Mutations in a minibinder against a Caldisphaera phosphatase domain protein

The surface covered by the binder ran from an acidic loop, across a helix bearing both hydrophobic and charged side chains, to the C-terminal end of the target. That target was a tyrosine specific protein phosphatases domain-containing protein from Caldisphaera, possibly represented here by just one domain. All structures and binding effects were computed rather than measured, and they may be mistaken.

Target sequence: MAGLPKEIISNLYAGPGCIDLEKFNINADLIITLDPSCVVRGNNNRIVLPIEDFDVEPIINIGKAVEIIENNLKKGKKIYVHCHAGCGRTGTVIVSYLILYKDMQLNYALDLFYSKRGCGPDSMPQELFLESLYKLKRKVGSNNLVVKALLKSETLDDFLSNLR

Starting binder, 78 residues: SLEEYLRRQREKSRPGYREAIKKGKVFKVIKVEVENEEEMERELEKALEEGKRLGKFTAVEVVPFKDGRYRLTIFILE

A model of the two together, with the target as the first chain:
């Protein structure tokens, strides 16, 4: 059952790629694809923001993804975010969103994602990135400034420079 | 398979690496992609020697791909 799509918070779904969303009764208004090699079938609007497997780069795509999620959730739209397994890269994006736009503590956001999916971010770059994202938000006190830093960053080291 | 890979990476990680990285004690992150195991071993040696030259601990995550390539993520710790 760990491979099934799950609603993480209202209207925000996470799960694997290479599935047919209609079989799970998920009528997403938008699919955010983080792994274009694993297409999700359905008649849905799609945005492709590739993120490297087991990694967080390019960082700008995380920034774009969290903005798109917020803009569409505010409109009451349903969103499905996926990579291949719906664990590492997907978890990184959704936990980033929860930290930035739901003001969650890092461990709280991670626990929420894991409780729904049974998996989550666990590569060293992903763990470092999420710790750094949370620290930066606390340092600058503004999700807008953190998102601007994401949108200016290609590599993880670029993003970390904001804390140096 | 991806899930199995991630589980194996967790099992291989030394507790000291992960704790140091979580604490944000990272001086620099370097990513290198190589085409084969011989190049991967050379880059790993270079990373360890760089850490010794700087007097800093070096952690490396190695990701093998099915096509024979490797990605090394080198964390130079403060």

The binder met the target with its first helix and a three-stranded sheet. Its Tyr17, Ile21, Val26 and Phe75 lay against the hydrophobic patch formed by target Met124, Pro125 and Leu128. Its Lys31 and Arg71 faced the acidic loop spanning target Glu52 to Glu57, while the backbone of its first strand hydrogen-bonded to target Asp157 and Arg164. Each variant was made from the parent sequence, meaning the best design up to that point, and compared with it.

The first variant combined E3V and E61S. If both were made, binding would probably be about the same. Binder position 3, in the first helix, had no lasting contact with the target as either glutamate or valine. Binder Glu61, on the second strand, had rested against target Met124 and hydrogen-bonded to its backbone. The shorter serine kept the packing but lost the hydrogen bond, and the binder shifted on the target. The parent sequence was retained.

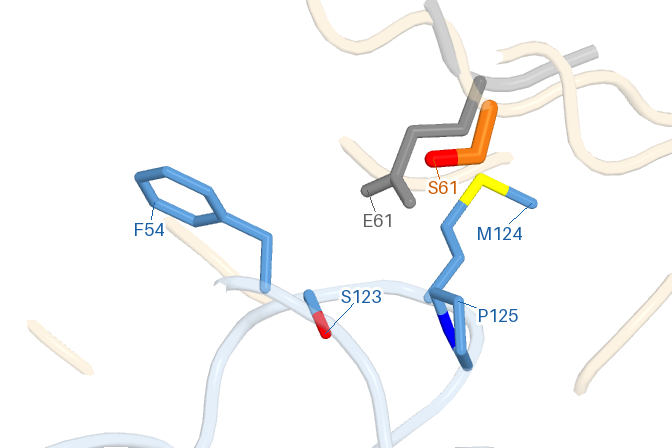
E61S beside target Phe54, Ser123, Met124 and Pro125, with the old side chain in gray, the new one in orange and the target's residues in blue. Each close-up shows one of several predicted models, with close polar atoms joined by dashes; the text follows the consensus of the predictions, so the two can differ.

The next variant carried E61R, which on this prediction would make binding weaker. Where glutamate had bonded to the backbone of target Met124, arginine yielded no reliable placement of the binder, so its contacts could not be read. Arginine is longer, positively charged and unable to accept a hydrogen bond with its side chain, and any of these might have suited the site poorly. The mutation was dropped.

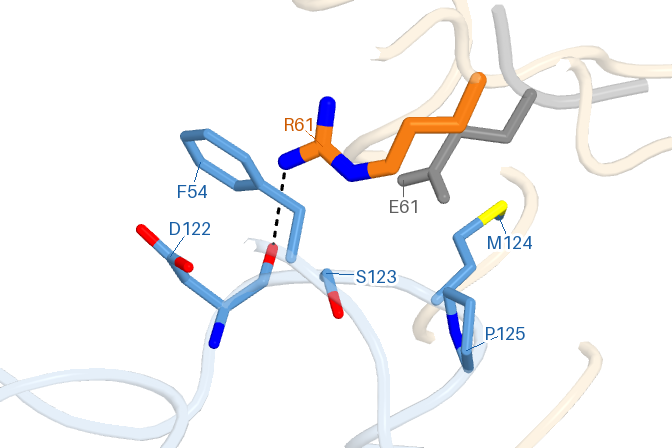
E61R with target Phe54, Asp122, Ser123, Met124 and Pro125.

Carrying K31R, the binder was predicted to be impaired in binding relative to the parent sequence. Binder Lys31, on the first strand, had formed salt bridges with target Glu52, Asp55 and Glu57. Arginine preserved the charge, yet the complex could no longer be modelled with confidence. Perhaps the compact ammonium group of lysine fitted among these carboxylates in a way that a broad, flat guanidinium group could not. Lys31 stayed.

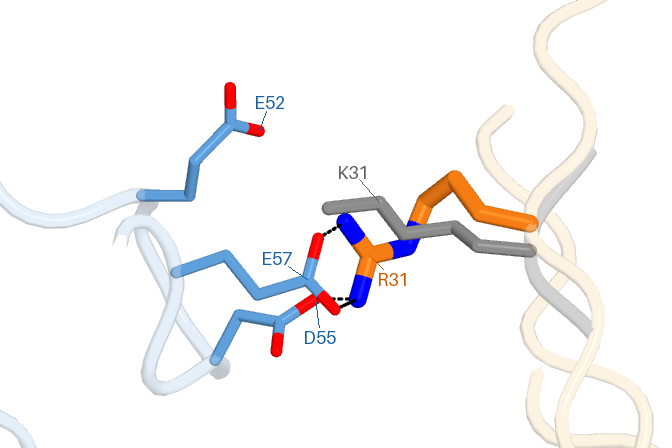
K31R with target Glu52, Asp55 and Glu57.

After E61N, predicted affinity for the target was essentially unchanged. Asparagine gave up the hydrogen bond from binder Glu61 to the backbone of target Met124, but lay against both Met124 and Pro125. Together with the serine variant, this suggested that neither the negative charge nor that bond was indispensable in this background. With no clear gain, the parent sequence stood.

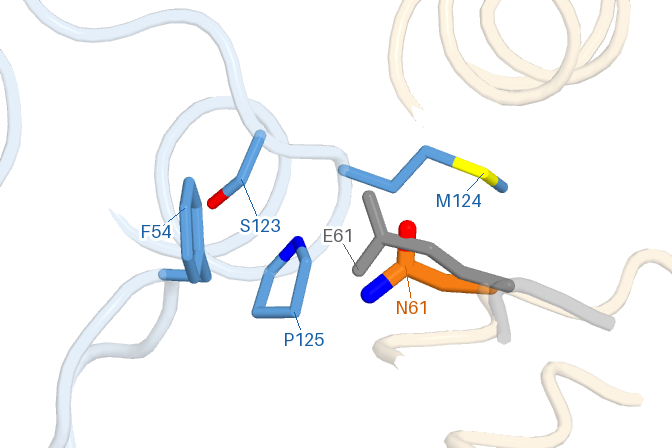
E61N with target Phe54, Ser123, Met124 and Pro125.

Carrying Y17F, the binder formed a predicted interaction far stronger than that of the parent sequence. The mutation removed only a hydroxyl group from this first-helix residue, and both rings packed against target Met124. The new contacts appeared about a turn away, where binder Arg14 hydrogen-bonded to the backbone of target Asp122 and settled against Met124 and Glu127. A plausible reading was that a purely nonpolar ring suited the methionine surface and let this part of the helix seat more closely. Y17F entered the parent sequence.

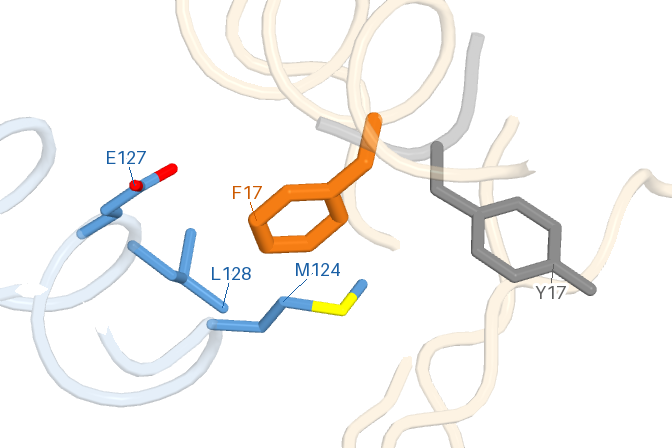
Y17F with target Met124, Glu127 and Leu128.

Under F17W, the computed affinity moved sharply downward. Tryptophan still touched target Met124 and also reached Leu128, but binder Arg14 lost its hold on target Asp122, Met124 and Glu127. The larger ring system may have propped the helix away from the surface, so that an added contact at one position came at a neighbor's expense. Phe17 was kept.

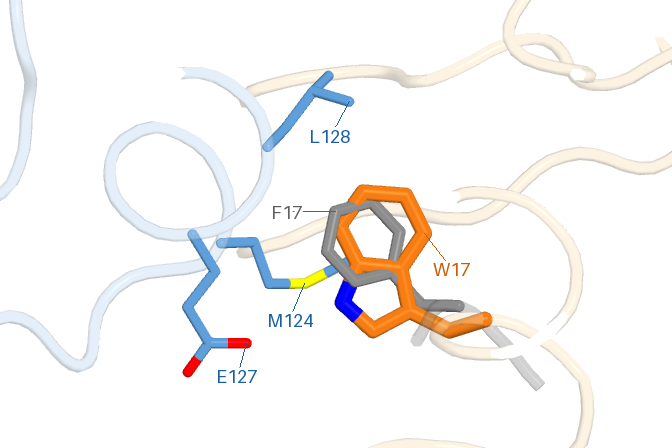
F17W with target Met124, Glu127 and Leu128.

Another variant paired K22L with E61Q. If these were made together, binding would probably be compromised. At binder position 22, near the end of the first helix, leucine kept the backbone hydrogen bond that lysine had made to target Lys135. Binder Gln61 retained the bond to the backbone of target Met124, added one to the backbone of Phe54, and packed on Met124 and Pro125 instead of Ser123 and Met124. Elsewhere, binder Arg14 no longer lay against target Met124 and Glu127, and binder Thr73 came away from Pro125. This variant alone could not show which mutation was responsible, and the pair was set aside.

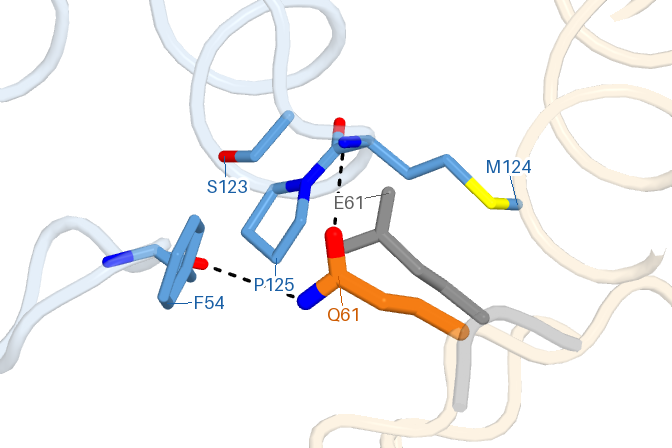
E61Q, from the variant also carrying K22L, with target Phe54, Ser123, Met124 and Pro125.

On the prediction for F17M, binding would be much weaker. Methionine packed against target Met124 just as binder Phe17 had, so the contacts did not explain the loss. A flexible chain may be a poor substitute for a rigid, flat ring. Taken with tyrosine and tryptophan, the result pointed to a site that favored the particular size and shape of an unsubstituted phenyl ring. Phe17 remained.

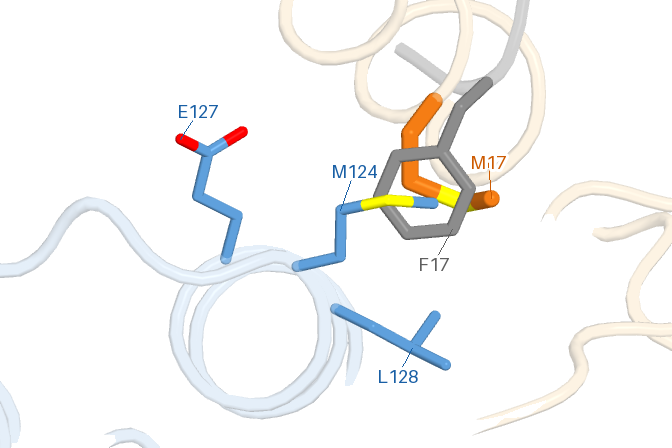
F17M with target Met124, Glu127 and Leu128.

Carrying E61Q alone, the binder was about unchanged in predicted binding relative to the parent sequence. Gln61 again hydrogen-bonded to the backbones of target Phe54 and Met124 and lay against Met124 and Pro125, whereas glutamate had bonded only to Met124. The extra bond brought no clear benefit, and the mutation was not adopted here. The comparison did suggest that the earlier pair had suffered from K22L, by itself or in combination with the glutamine.

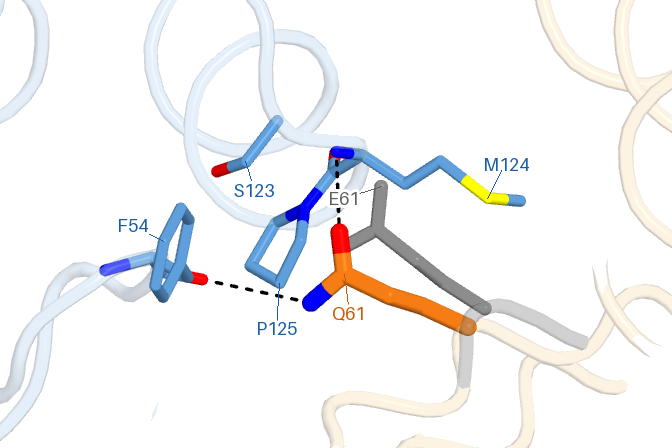
E61Q with target Phe54, Ser123, Met124 and Pro125.

After V26L and K28R together, predicted affinity for the target was improved. In the binder loop before the first strand, Val26 had packed on target Leu128, while the longer leucine lay against Leu163 and Arg164. Binder Lys28, on the strand itself, had only grazed target Asp157 and Arg164. Arginine formed a salt bridge with Asp157, although it also sat near the like charge of Arg164.

Around these mutations, binder Phe27 took up packing on target Leu128, and binder Glu78 met target Arg164 in a salt bridge. Binder Arg14 stopped packing on target Glu127, and the backbone bond from binder Lys22 to target Lys135 was lost. A firmer grip on the target's C-terminal end seemed to outweigh those losses, though the credit could not be divided between the mutations. Both entered the parent sequence.

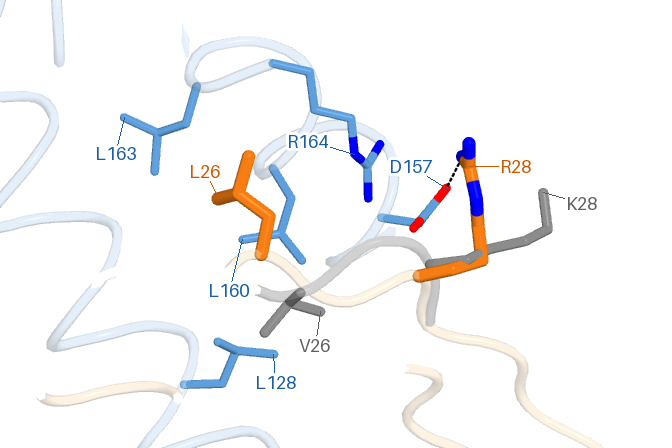
V26L and K28R with target Leu128, Asp157, Leu160, Leu163 and Arg164.

E61Q was then made in this new background. Carrying it, the binder formed a modelled interaction stronger than that of the parent sequence. As before, glutamine added a hydrogen bond to the backbone of target Phe54, kept the one to Met124, and traded packing on Ser123 for Pro125. This time binder Arg18 also came to rest against target Glu127. An amide can both donate and accept hydrogen bonds, and glutamine apparently had the reach to link the two target segments. Since the same local contacts had earlier made no clear difference, their value seemed to depend on the rest of the interface. E61Q was carried forward.

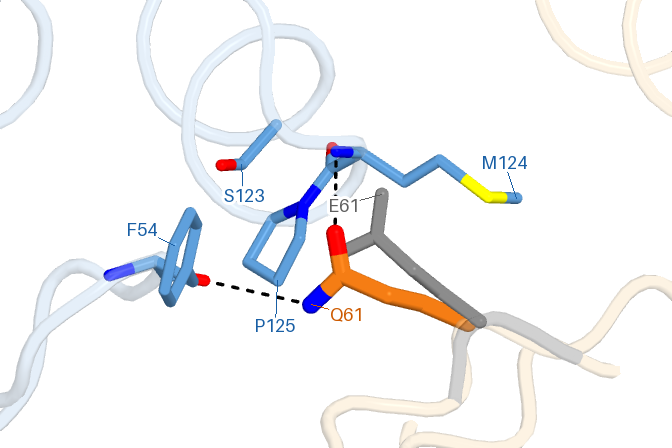
E61Q, in the binder carrying Leu26 and Arg28, with target Phe54, Ser123, Met124 and Pro125.

Under I21W, the predicted affinity moved steeply downward. Binder Ile21, in the first helix, had nestled against target Glu127, Leu128 and Glu131. Tryptophan left Glu127, kept the other two, extended to Ser132 and Lys135, and hydrogen-bonded to Glu131. Binder Phe17 also gained contact with target Leu128. However, binder Arg18 lost its packing on target Glu127, Gln61 its packing on Met124, and Gly24 its backbone bond to Lys135. The bulky ring probably disturbed how the two helices lay together. Ile21 was retained.

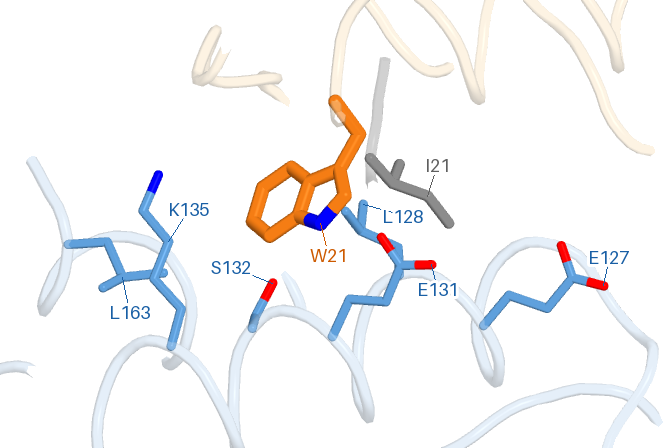
I21W with target Glu127, Leu128, Glu131, Ser132, Lys135 and Leu163.

If T73V were made, binding would probably be reduced. Binder Thr73, on the third strand, had only brushed target Asp55 and Pro125. Valine, similar in shape but without the hydroxyl, packed against Pro125. Binder Arg71 gained packing on target Glu52, while binder Lys31 lost its salt bridge to that residue. Making this position nonpolar may have unsettled the charged network next to it, and the mutation was not kept.

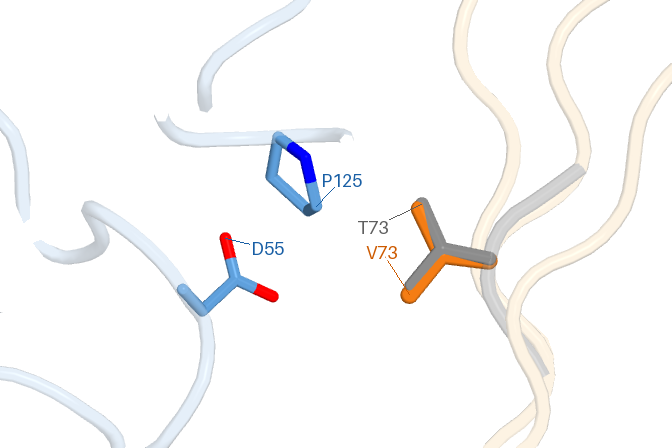
T73V with target Asp55 and Pro125.

On the prediction for I21N, binding would be little different. Asparagine preserved isoleucine's packing on target Leu128 and Glu131, and replaced the packing on Glu127 with a hydrogen bond to its backbone. Binder Arg28 gained contact with target Arg164, while binder Gln61 stopped packing on target Met124. Set beside tryptophan, this suggested that modest size mattered more than hydrophobicity at position 21. The parent sequence was left as it was.

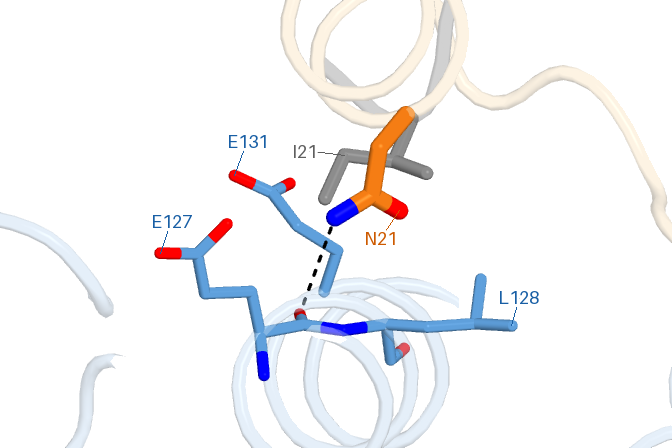
I21N with target Glu127, Leu128 and Glu131.

Carrying L54E, the binder was expected to bind about as well as the parent sequence. Binder position 54 lay in the second helix, and neither leucine nor glutamate made a persistent contact with the target. That probably explained why so large a chemical change had so little effect. It was not adopted.

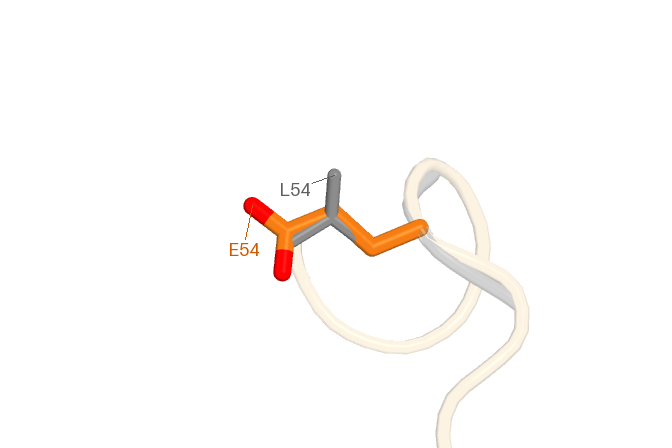
L54E, with no target residue near enough to be drawn.

The best design overall carried Y17F, V26L, K28R and E61Q. It was predicted to bind far better than the starting binder, and its interface was modelled with confidence.

Final binder: SLEEYLRRQREKSRPGFREAIKKGKLFRVIKVEVENEEEMERELEKALEEGKRLGKFTAVQVVPFKDGRYRLTIFILE

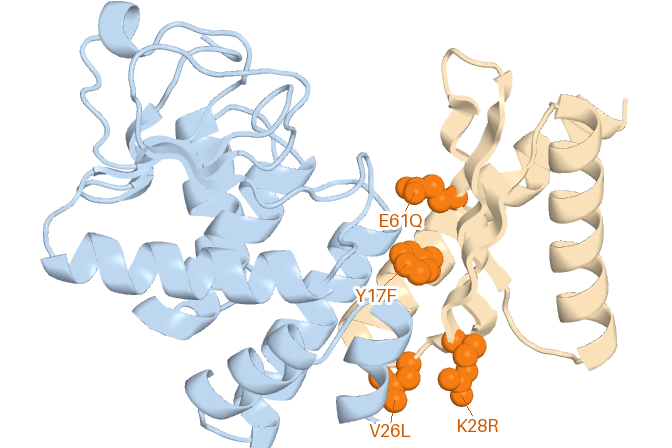
The whole final complex, with the target in pale blue, the binder in pale orange and the side chains that differ from the start as orange spheres.

For this target, the predictions favored close, nonpolar coverage of Met124, Pro125 and Leu128, supplied by binder Phe17, Phe27 and Phe75, with a modestly sized residue at position 21. Phenylalanine was strongly preferred at position 17, where it came with binder Arg14 reaching target Asp122 and Glu127. In the final background, glutamine was favored at binder position 61, linking the backbones of target Phe54 and Met124, beside binder Val63 on the Phe54 side chain.

At the edges, the favored design met the target's acidic loop with Lys31 and Arg71. It held the C-terminal end through the backbone of the first strand and through Leu26 and Arg28, which were tested only as a pair, with Glu78 facing target Arg164. The predictions argued against tryptophan at binder positions 17 and 21, methionine or tyrosine at 17, arginine at 31 or 61, valine at 73 and, less certainly, leucine at 22. Added contacts at a mutated residue were no guarantee of better predicted binding, particularly when contacts elsewhere were lost.